# Reading a minibinder interface on LexA

The surface we are looking at belongs to the LexA repressor from Actinomycetes. It is built from β-strands and their connecting loops, with hydrophobic side chains lying beside several acidic ones. A helical minibinder of 88 residues covers it.

Target sequence: MTSPDPNLLPKRTQQVLQALSQAIEATGYPPSLRELGKEVGLRSPSSIKHQLDLLEEAGFITRRSSRPRAIEVVGRAKPEKKTGLVPVPVASSEGGTATSVPLVGKIAAGAPITAEQHVEDVYTLPQELTGRGELFMLQVQGESMVDAAICDGDFVVVRVQPDAEEGQIVAALVDGEATVKVLSRKDGHQWLLPRNENYAPIPGDEATIMGRVVTVMRSL

Starting binder: SREYERFLKFIRTKGLNEFLKELAEKDPSAFIRIIIGVLIMRQLKDDPEKFREERRKYAEEFRRAKENLGLSESAKRVVDEFEGLENQ

Co-folded model of the target and the binder:
């Protein structure tokens, strides 16, 4: 397959390709959409996404999922050196937005909740990690999601929504108990799937979706 | 206890699920508070005094939703069912 010719691209699209290539060369990893837009003078995320769509359609980049840091430029040598850790810009306290998120007890069963252990804790979390919306936290008990890297004792942040899409990790109410599982829809039925081969799927047609898991946090 | 078992039956109804979906769309903050209430009361099997206290507290949340959010008639019946749990 012949290499694509960048000179056939619109000038704006050429600018985006050049900025993307230069950023990867300079830092060893692709920039965010915001960083890329700032570099090329495009303020709208949709404008940057459009340019990246054009580049992908023309064969100049590939993208893995919707993550902005998963862009590879086709036909270029990889950066000379990579570490096992990739720096991620963190907003300053002055530029960051915080969200207050209540921790709703240890719901995955086990010990009874005492009066002192009611929903009293509120955590202030960066919106960059949780996203927007109405949020609450649950503490995970058990191993049913370990293959999704959600482990016993972890905290999950849940965005309230009455439904979710196939494959998303959800918090669901089943017979008055909360559980964290993957939503699956097959043959007109809803299922709550573990991510651990030692656990069985739960029928989900009578479950209430509490929301979508957007963040996992673990204290080591 | 009898009152706890009536509560368990209530939370297993399709009506509650439909009410919660409508609530999540109309007032996500109220949705969270009511879900919290269900989860807390679920854990109070062995503490009937605390169970009744939380049930009274969350009955006010159900009532506010009924009065303020323009709920469907089926959702309003769910609120009436929850409030009725106090009567027997």
């Amino acid at each position: 397959m012949t290499s694509p010719d960048p000179n056939l691209l619109p000038k704006r699209t050429q600018q985006v390709l050049q900025a993307l290539s230069q950023a990867i060369e300079a830092t060893g990893y692709p920039p965010s959409l915001r960083e890329l837009g700032k570099e090329v003078g495009l303020r709208s995320p949709s404008s940057i996404k459009h340019q990246l769509d054009l580049l992908e359609e023309a064969g100049f980049i590939t993208r893995r999922s919707s993550r902005p840091r998963a862009i590879e430029v086709v036909g270029r040598a990889k950066p000379e050196k990579k570490t096992g850790l990739v720096p991620v810009p963190v907003a300053s306290s002055e530029g960051g937005t915080a969200t207050s998120v209540p921790l709703v007890g240890k719901i995955a069963a086990g010990a009874p909740i005492t009066a002192e252990q009611h929903v009293e804790d509120v955590y202030t979390l960066p919106q960059e990690l949780t996203g927007r919306g109405e949020l609450f936290m649950l503490q995970v008990q058990g191993e049913s999601m370990v293959d999704a890297a959600i482990c016993d004792g972890d905290f999950v942040v849940v965005r309230v929504q009455p439904d979710a899409e196939e494959g998303q990790i959800v918090a669901a109410l089943v017979d008055g108990e909360a559980t964290v599982k993957v939503l699956s829809r097959k043959d007109g039925h809803q299922w709550l799937l573990p991510r651990n081969e030692n656990y069985a799927p739960i029928p989900g047609d009578e479950a209430t979706i509490m929301g979508r898991v957007v963040t996992v946090m673990r204290s080591l | 206890s009898r009152e706890y078992e009536r509560f368990l039956k209530f939370i297993r109804t399709k009506g509650l699920n439909e009410f919660l979906k409508e609530l999540a769309e109309k007032d996500p903050s109220a949705f969270i508070r009511i879900i919290i209430g269900v989860l807390i009361m679920r854990q109070l099997k062995d503490d009937p005094e605390k169970f009744r206290e939380e049930r009274r507290k969350y009955a006010e949340e159900f009532r506010r939703a009924k009065e303020n959010l323009g709920l469907s008639e089926s959702a309003k019946r769910v609120v009436d069912e929850f409030e009725g749990l106090e009567n027997q």

Nothing here is measured in the laboratory: all structures and binding effects are computed predictions.

Each mutant carries one substitution and is compared with the template, meaning the best design so far. Every residue we discuss that is numbered above 100 belongs to the target, and the rest belong to the binder. At the start, binder helix 1 meets the loop holding Asp175, helix 2 passes Thr208 and Pro162, and helix 3 runs across the strands.

## Around the edges of the site

We begin in helix 2 with Leu20Met, which performs about the same as the template in silico. Methionine rests against the target's Thr208 just as leucine does, although Ile36 loses touch with Val119 elsewhere. Either greasy side chain seems to serve, and we keep leucine.

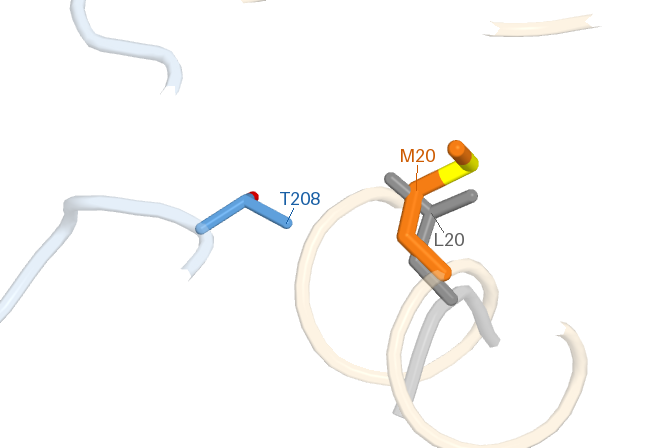
Leu20Met beside the target's Thr208, with the old side chain in gray, the new one in orange and target residues in blue. In every panel, a dashed line is a polar contact in that particular model; some don't hold up in repeat predictions, and the text doesn't count them.

Glu54Ile, in helix 4, also leaves predicted binding essentially unchanged. Glutamate only grazes His118, and the model cannot place the isoleucine with confidence. This position probably contributes little, and the template stands.

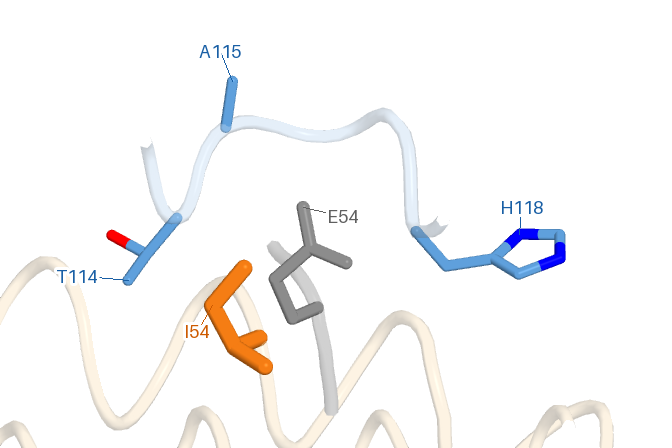
Glu54Ile with target residues Thr114, Ala115 and His118.

In helix 1, Ile11Ser is a poorer predicted binder. Isoleucine lies against Asp175 and Gly176, while serine has no reliable modelled position. A small polar group may be unable to cover this turn of the target.

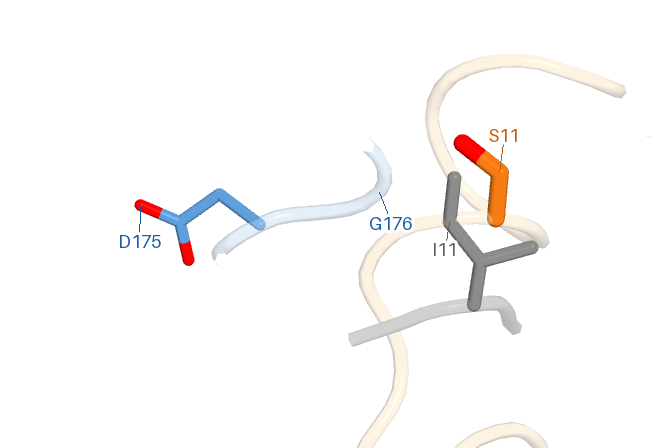
Ile11Ser next to the target's Asp175 and Gly176.

Ile11Gln underperforms in silico as well, and its placement is just as uncertain. Since glutamine is longer than serine, reach alone seems not to be the issue. The pair suggests a preference for a nonpolar side chain, so Ile11 stays.

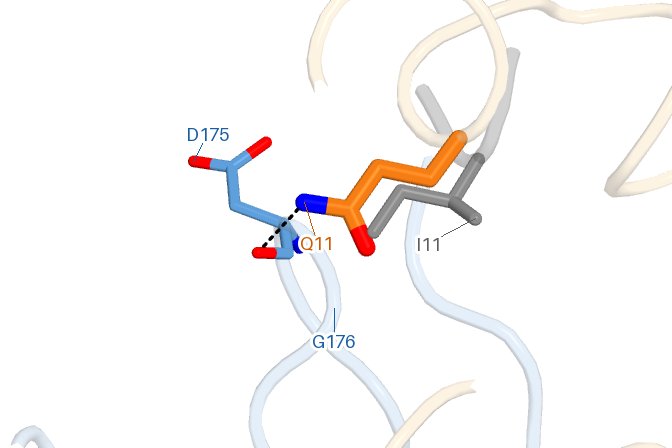
Ile11Gln next to the target's Asp175 and Gly176.

## Where helix 3 meets Leu173 and the acidic turn

Gln43Arg is more likely to bind, by the model, and becomes the template. Glutamine leans on Ile113, whereas arginine merely brushes Gly105 and Ala108, which hardly explains the gain. Next door, however, Arg42 acquires a salt bridge to Asp175. Extra positive charge may suit this acidic neighborhood.

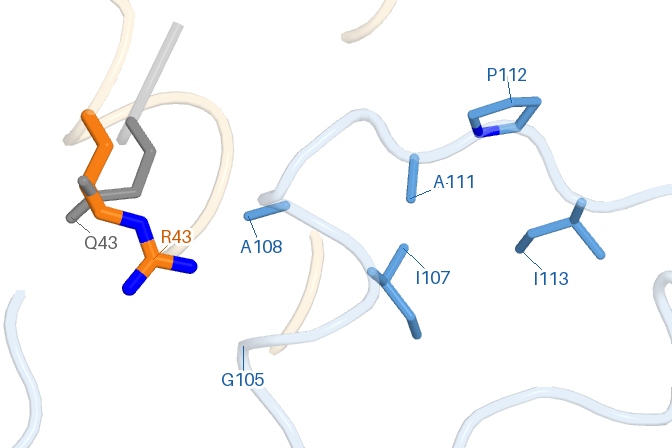
Gln43Arg among target residues Gly105, Ile107, Ala108, Ala111, Pro112 and Ile113.

One helical turn back, Leu39Met is a better predicted binder, and we carry it forward too. In the template, leucine contacts Glu177 and Ala178. Methionine keeps Ala178 and trades the glutamate for Val104 and Leu173. Its flexible, unbranched chain plausibly settles more easily among these hydrophobic residues.

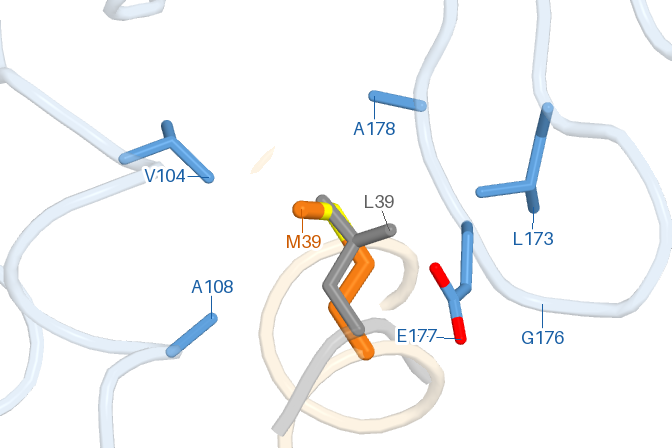
Leu39Met with target residues Val104, Ala108, Leu173, Gly176, Glu177 and Ala178.

Val38His is far less likely to bind, by the model. Valine sits lightly near Leu173 and Gly176, and histidine presses more firmly on Leu173. Meanwhile Met39 loses Leu173, Arg42 loses its salt bridge to Asp175, and Glu25 leaves Pro162. The larger, polar ring appears to make its own contact at the expense of others.

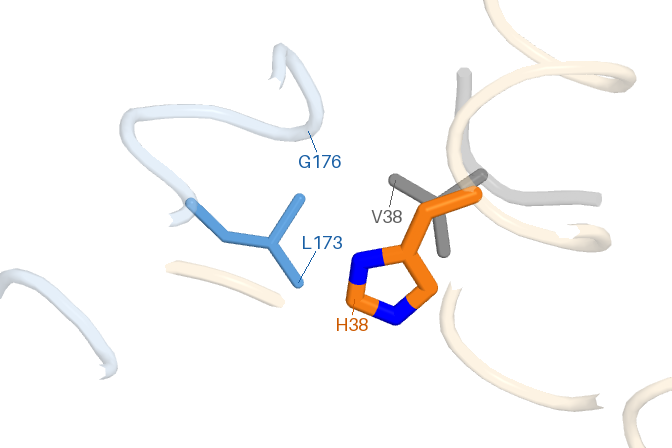
Val38His beside the target's Leu173 and Gly176.

## The arginines facing Asp175

Arg12Tyr underperforms by a wide margin in silico. Arginine forms a salt bridge with Asp175, while tyrosine simply lies against that residue. The bridge from Arg42 to Asp175 disappears too, and a new one between Arg43 and Glu177 does not make up the loss. The aspartate seems to need positive partners.

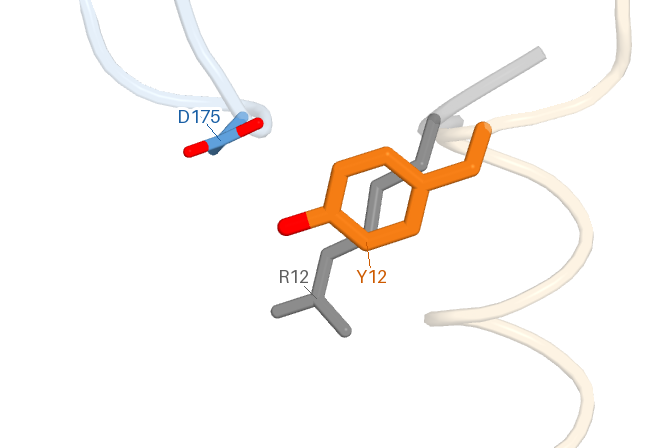
Arg12Tyr facing the target's Asp175.

Arg42Gln is a much poorer predicted binder. Consider what arginine does here: it pairs with Asp175 and Glu177, hydrogen-bonds to the Asp175 backbone and rests on Gly176. Glutamine can donate hydrogen bonds, but it is shorter and uncharged, and the model finds no dependable pose for it. Both arginines remain in the template.

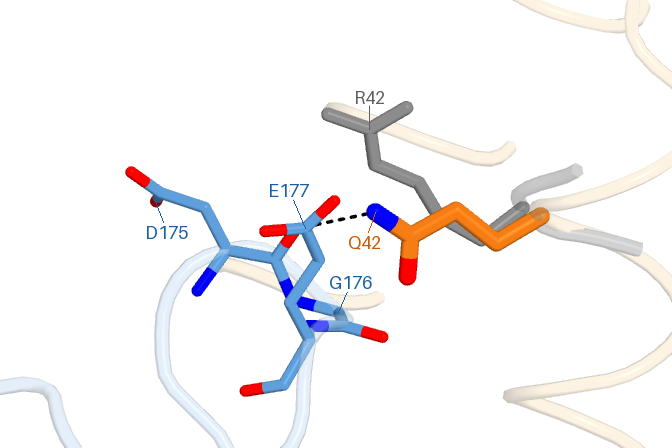
Arg42Gln with the target's Asp175, Gly176 and Glu177.

## Helix 2 along Glu206 and Thr208

Back at position 20, Leu20Glu falls far behind the template in silico. Glutamate keeps the contact with Thr208 and even adds a hydrogen bond to it. But Asn17 loses its hydrogen bonds to Thr208 and the Glu206 backbone, and Met39 slips off Leu173. Given that methionine is tolerated, the likely problem is a negative charge in a spot suited to nonpolar packing.

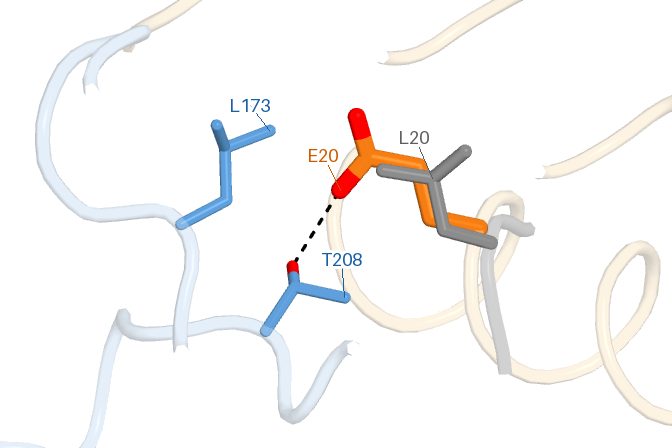
Leu20Glu with target residues Leu173 and Thr208.

Asn17Arg outperforms the template in silico and replaces it. Asparagine's hydrogen bonds give way to packing against Glu206 and Ala207, so those bonds are apparently dispensable. A positive charge near Glu206 could help, although no salt bridge is modelled.

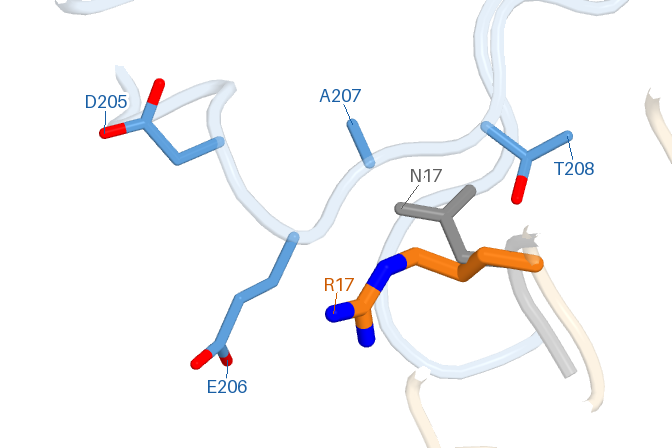
Asn17Arg alongside the target's Asp205, Glu206, Ala207 and Thr208.

## Along the face of helix 3

Arg43Val is less likely to bind, by the model. In the current template, Arg43 rests on Ala108, hydrogen-bonds to its backbone and forms a salt bridge with Glu177. Valine offers only packing against Ile107, and far away Ala24 loses Pro162. Lost reach or lost charge could be responsible.

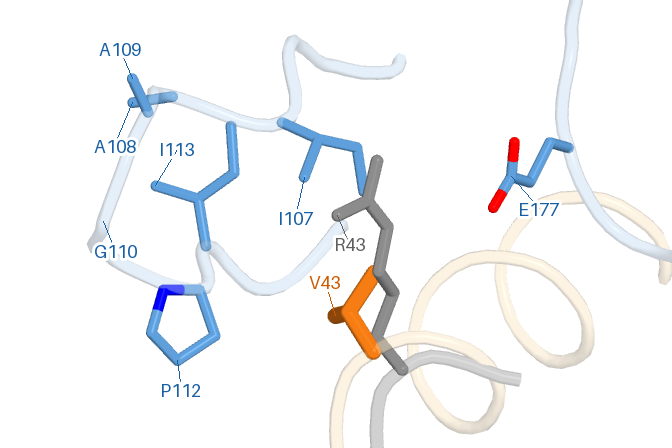
Arg43Val among target residues Ile107, Ala108, Ala109, Gly110, Pro112, Ile113 and Glu177.

Arg43Met is likewise a poorer predicted binder. Methionine restores much of the length yet only skims Ile113, and new packing between Arg42 and Glu177 does not compensate. With glutamine, valine and methionine all behind arginine, its charged tip is the likeliest advantage, and Arg43 stays.

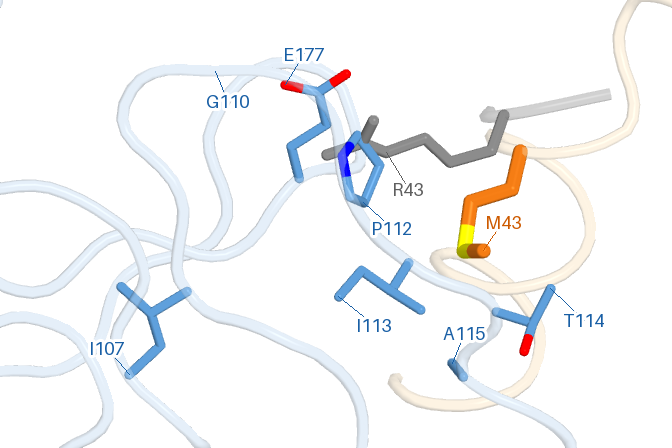
Arg43Met among target residues Ile107, Gly110, Pro112, Ile113, Thr114, Ala115 and Glu177.

Arg42Ile is much less likely to bind, by the model. Isoleucine retains the contact with Gly176 but has none of arginine's salt bridges or backbone hydrogen bonding, and Ile35 comes away from Met210. Neither a neutral polar residue nor a hydrophobic one replaces Arg42, which points to its long, charged side chain.

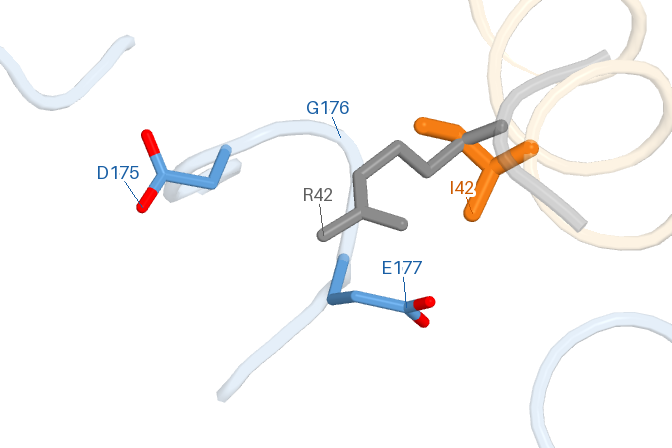
Arg42Ile with the target's Asp175, Gly176 and Glu177.

Ile35Val makes no clear difference to predicted binding. Isoleucine packs against Met210, and the shorter valine makes only glancing contact with Met210 and Leu173. The site seems to tolerate losing one carbon, but without a gain we retain isoleucine.

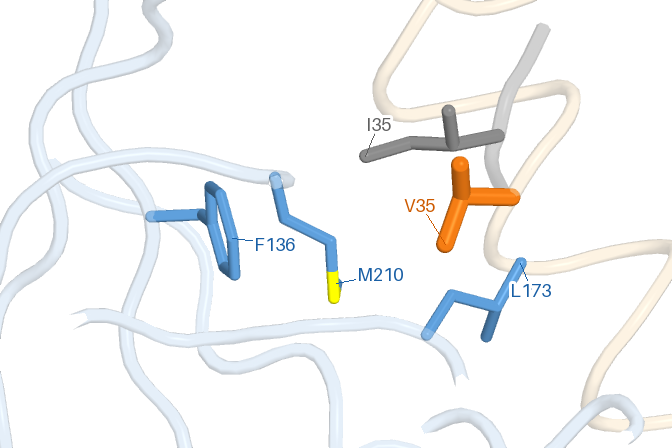
Ile35Val near target residues Phe136, Leu173 and Met210.

Ile36Ala is a better predicted binder and becomes the template. Isoleucine sits against Val104, which alanine scarcely reaches. Elsewhere, Arg42 gains packing on Glu177 and Ala24 loses Pro162. The contacts do not clearly explain the improvement, though less bulk might let the helix seat differently.

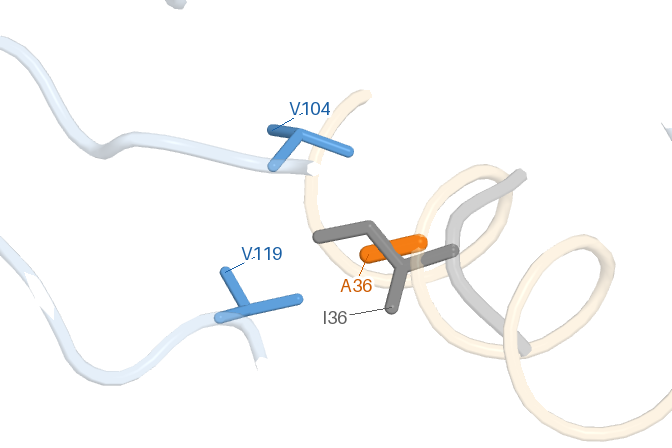
Ile36Ala beside the target's Val104 and Val119.

## The assembled interface

The best design overall is Asn17Arg/Ile36Ala/Leu39Met/Gln43Arg. It far outperforms the starting binder in silico, and its interface is predicted with confidence.

Final binder: SREYERFLKFIRTKGLREFLKELAEKDPSAFIRIIAGVMIMRRLKDDPEKFREERRKYAEEFRRAKENLGLSESAKRVVDEFEGLENQ

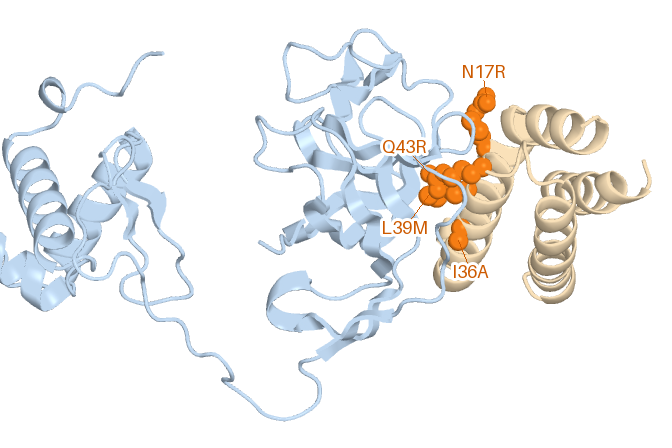
The whole final complex, with the target in pale blue, the binder in pale orange and the side chains that differ from the start as orange spheres.

So what does this target want? The predictions favor positive charge at its acidic turn, with Arg12 paired to Asp175 and Arg42 to both Asp175 and Glu177. They also favor arginine at 17, against Glu206, and at 43, although Arg43's contacts vary between models and are not evident in the final one.

Across the strands, the predictions favor nonpolar packing. Met39 meets Val104, Leu173 and Ala178, while Ile35 lies on Phe136 and Met210, and valine does about as well in its place. Pro28, Phe31 and Ile32 cover the patch around Val160, but these positions are untested. Leucine or methionine suits position 20, against Thr208, and alanine is preferred to isoleucine at 36.

By the model, the things to avoid are uncharged replacements at 12, 42 and 43, polar residues at 11, glutamate at 20 and a bulky histidine at 38. Those last two substitutions each strengthen a local contact while others are lost, so judge a side chain by its predicted effect on the whole interface.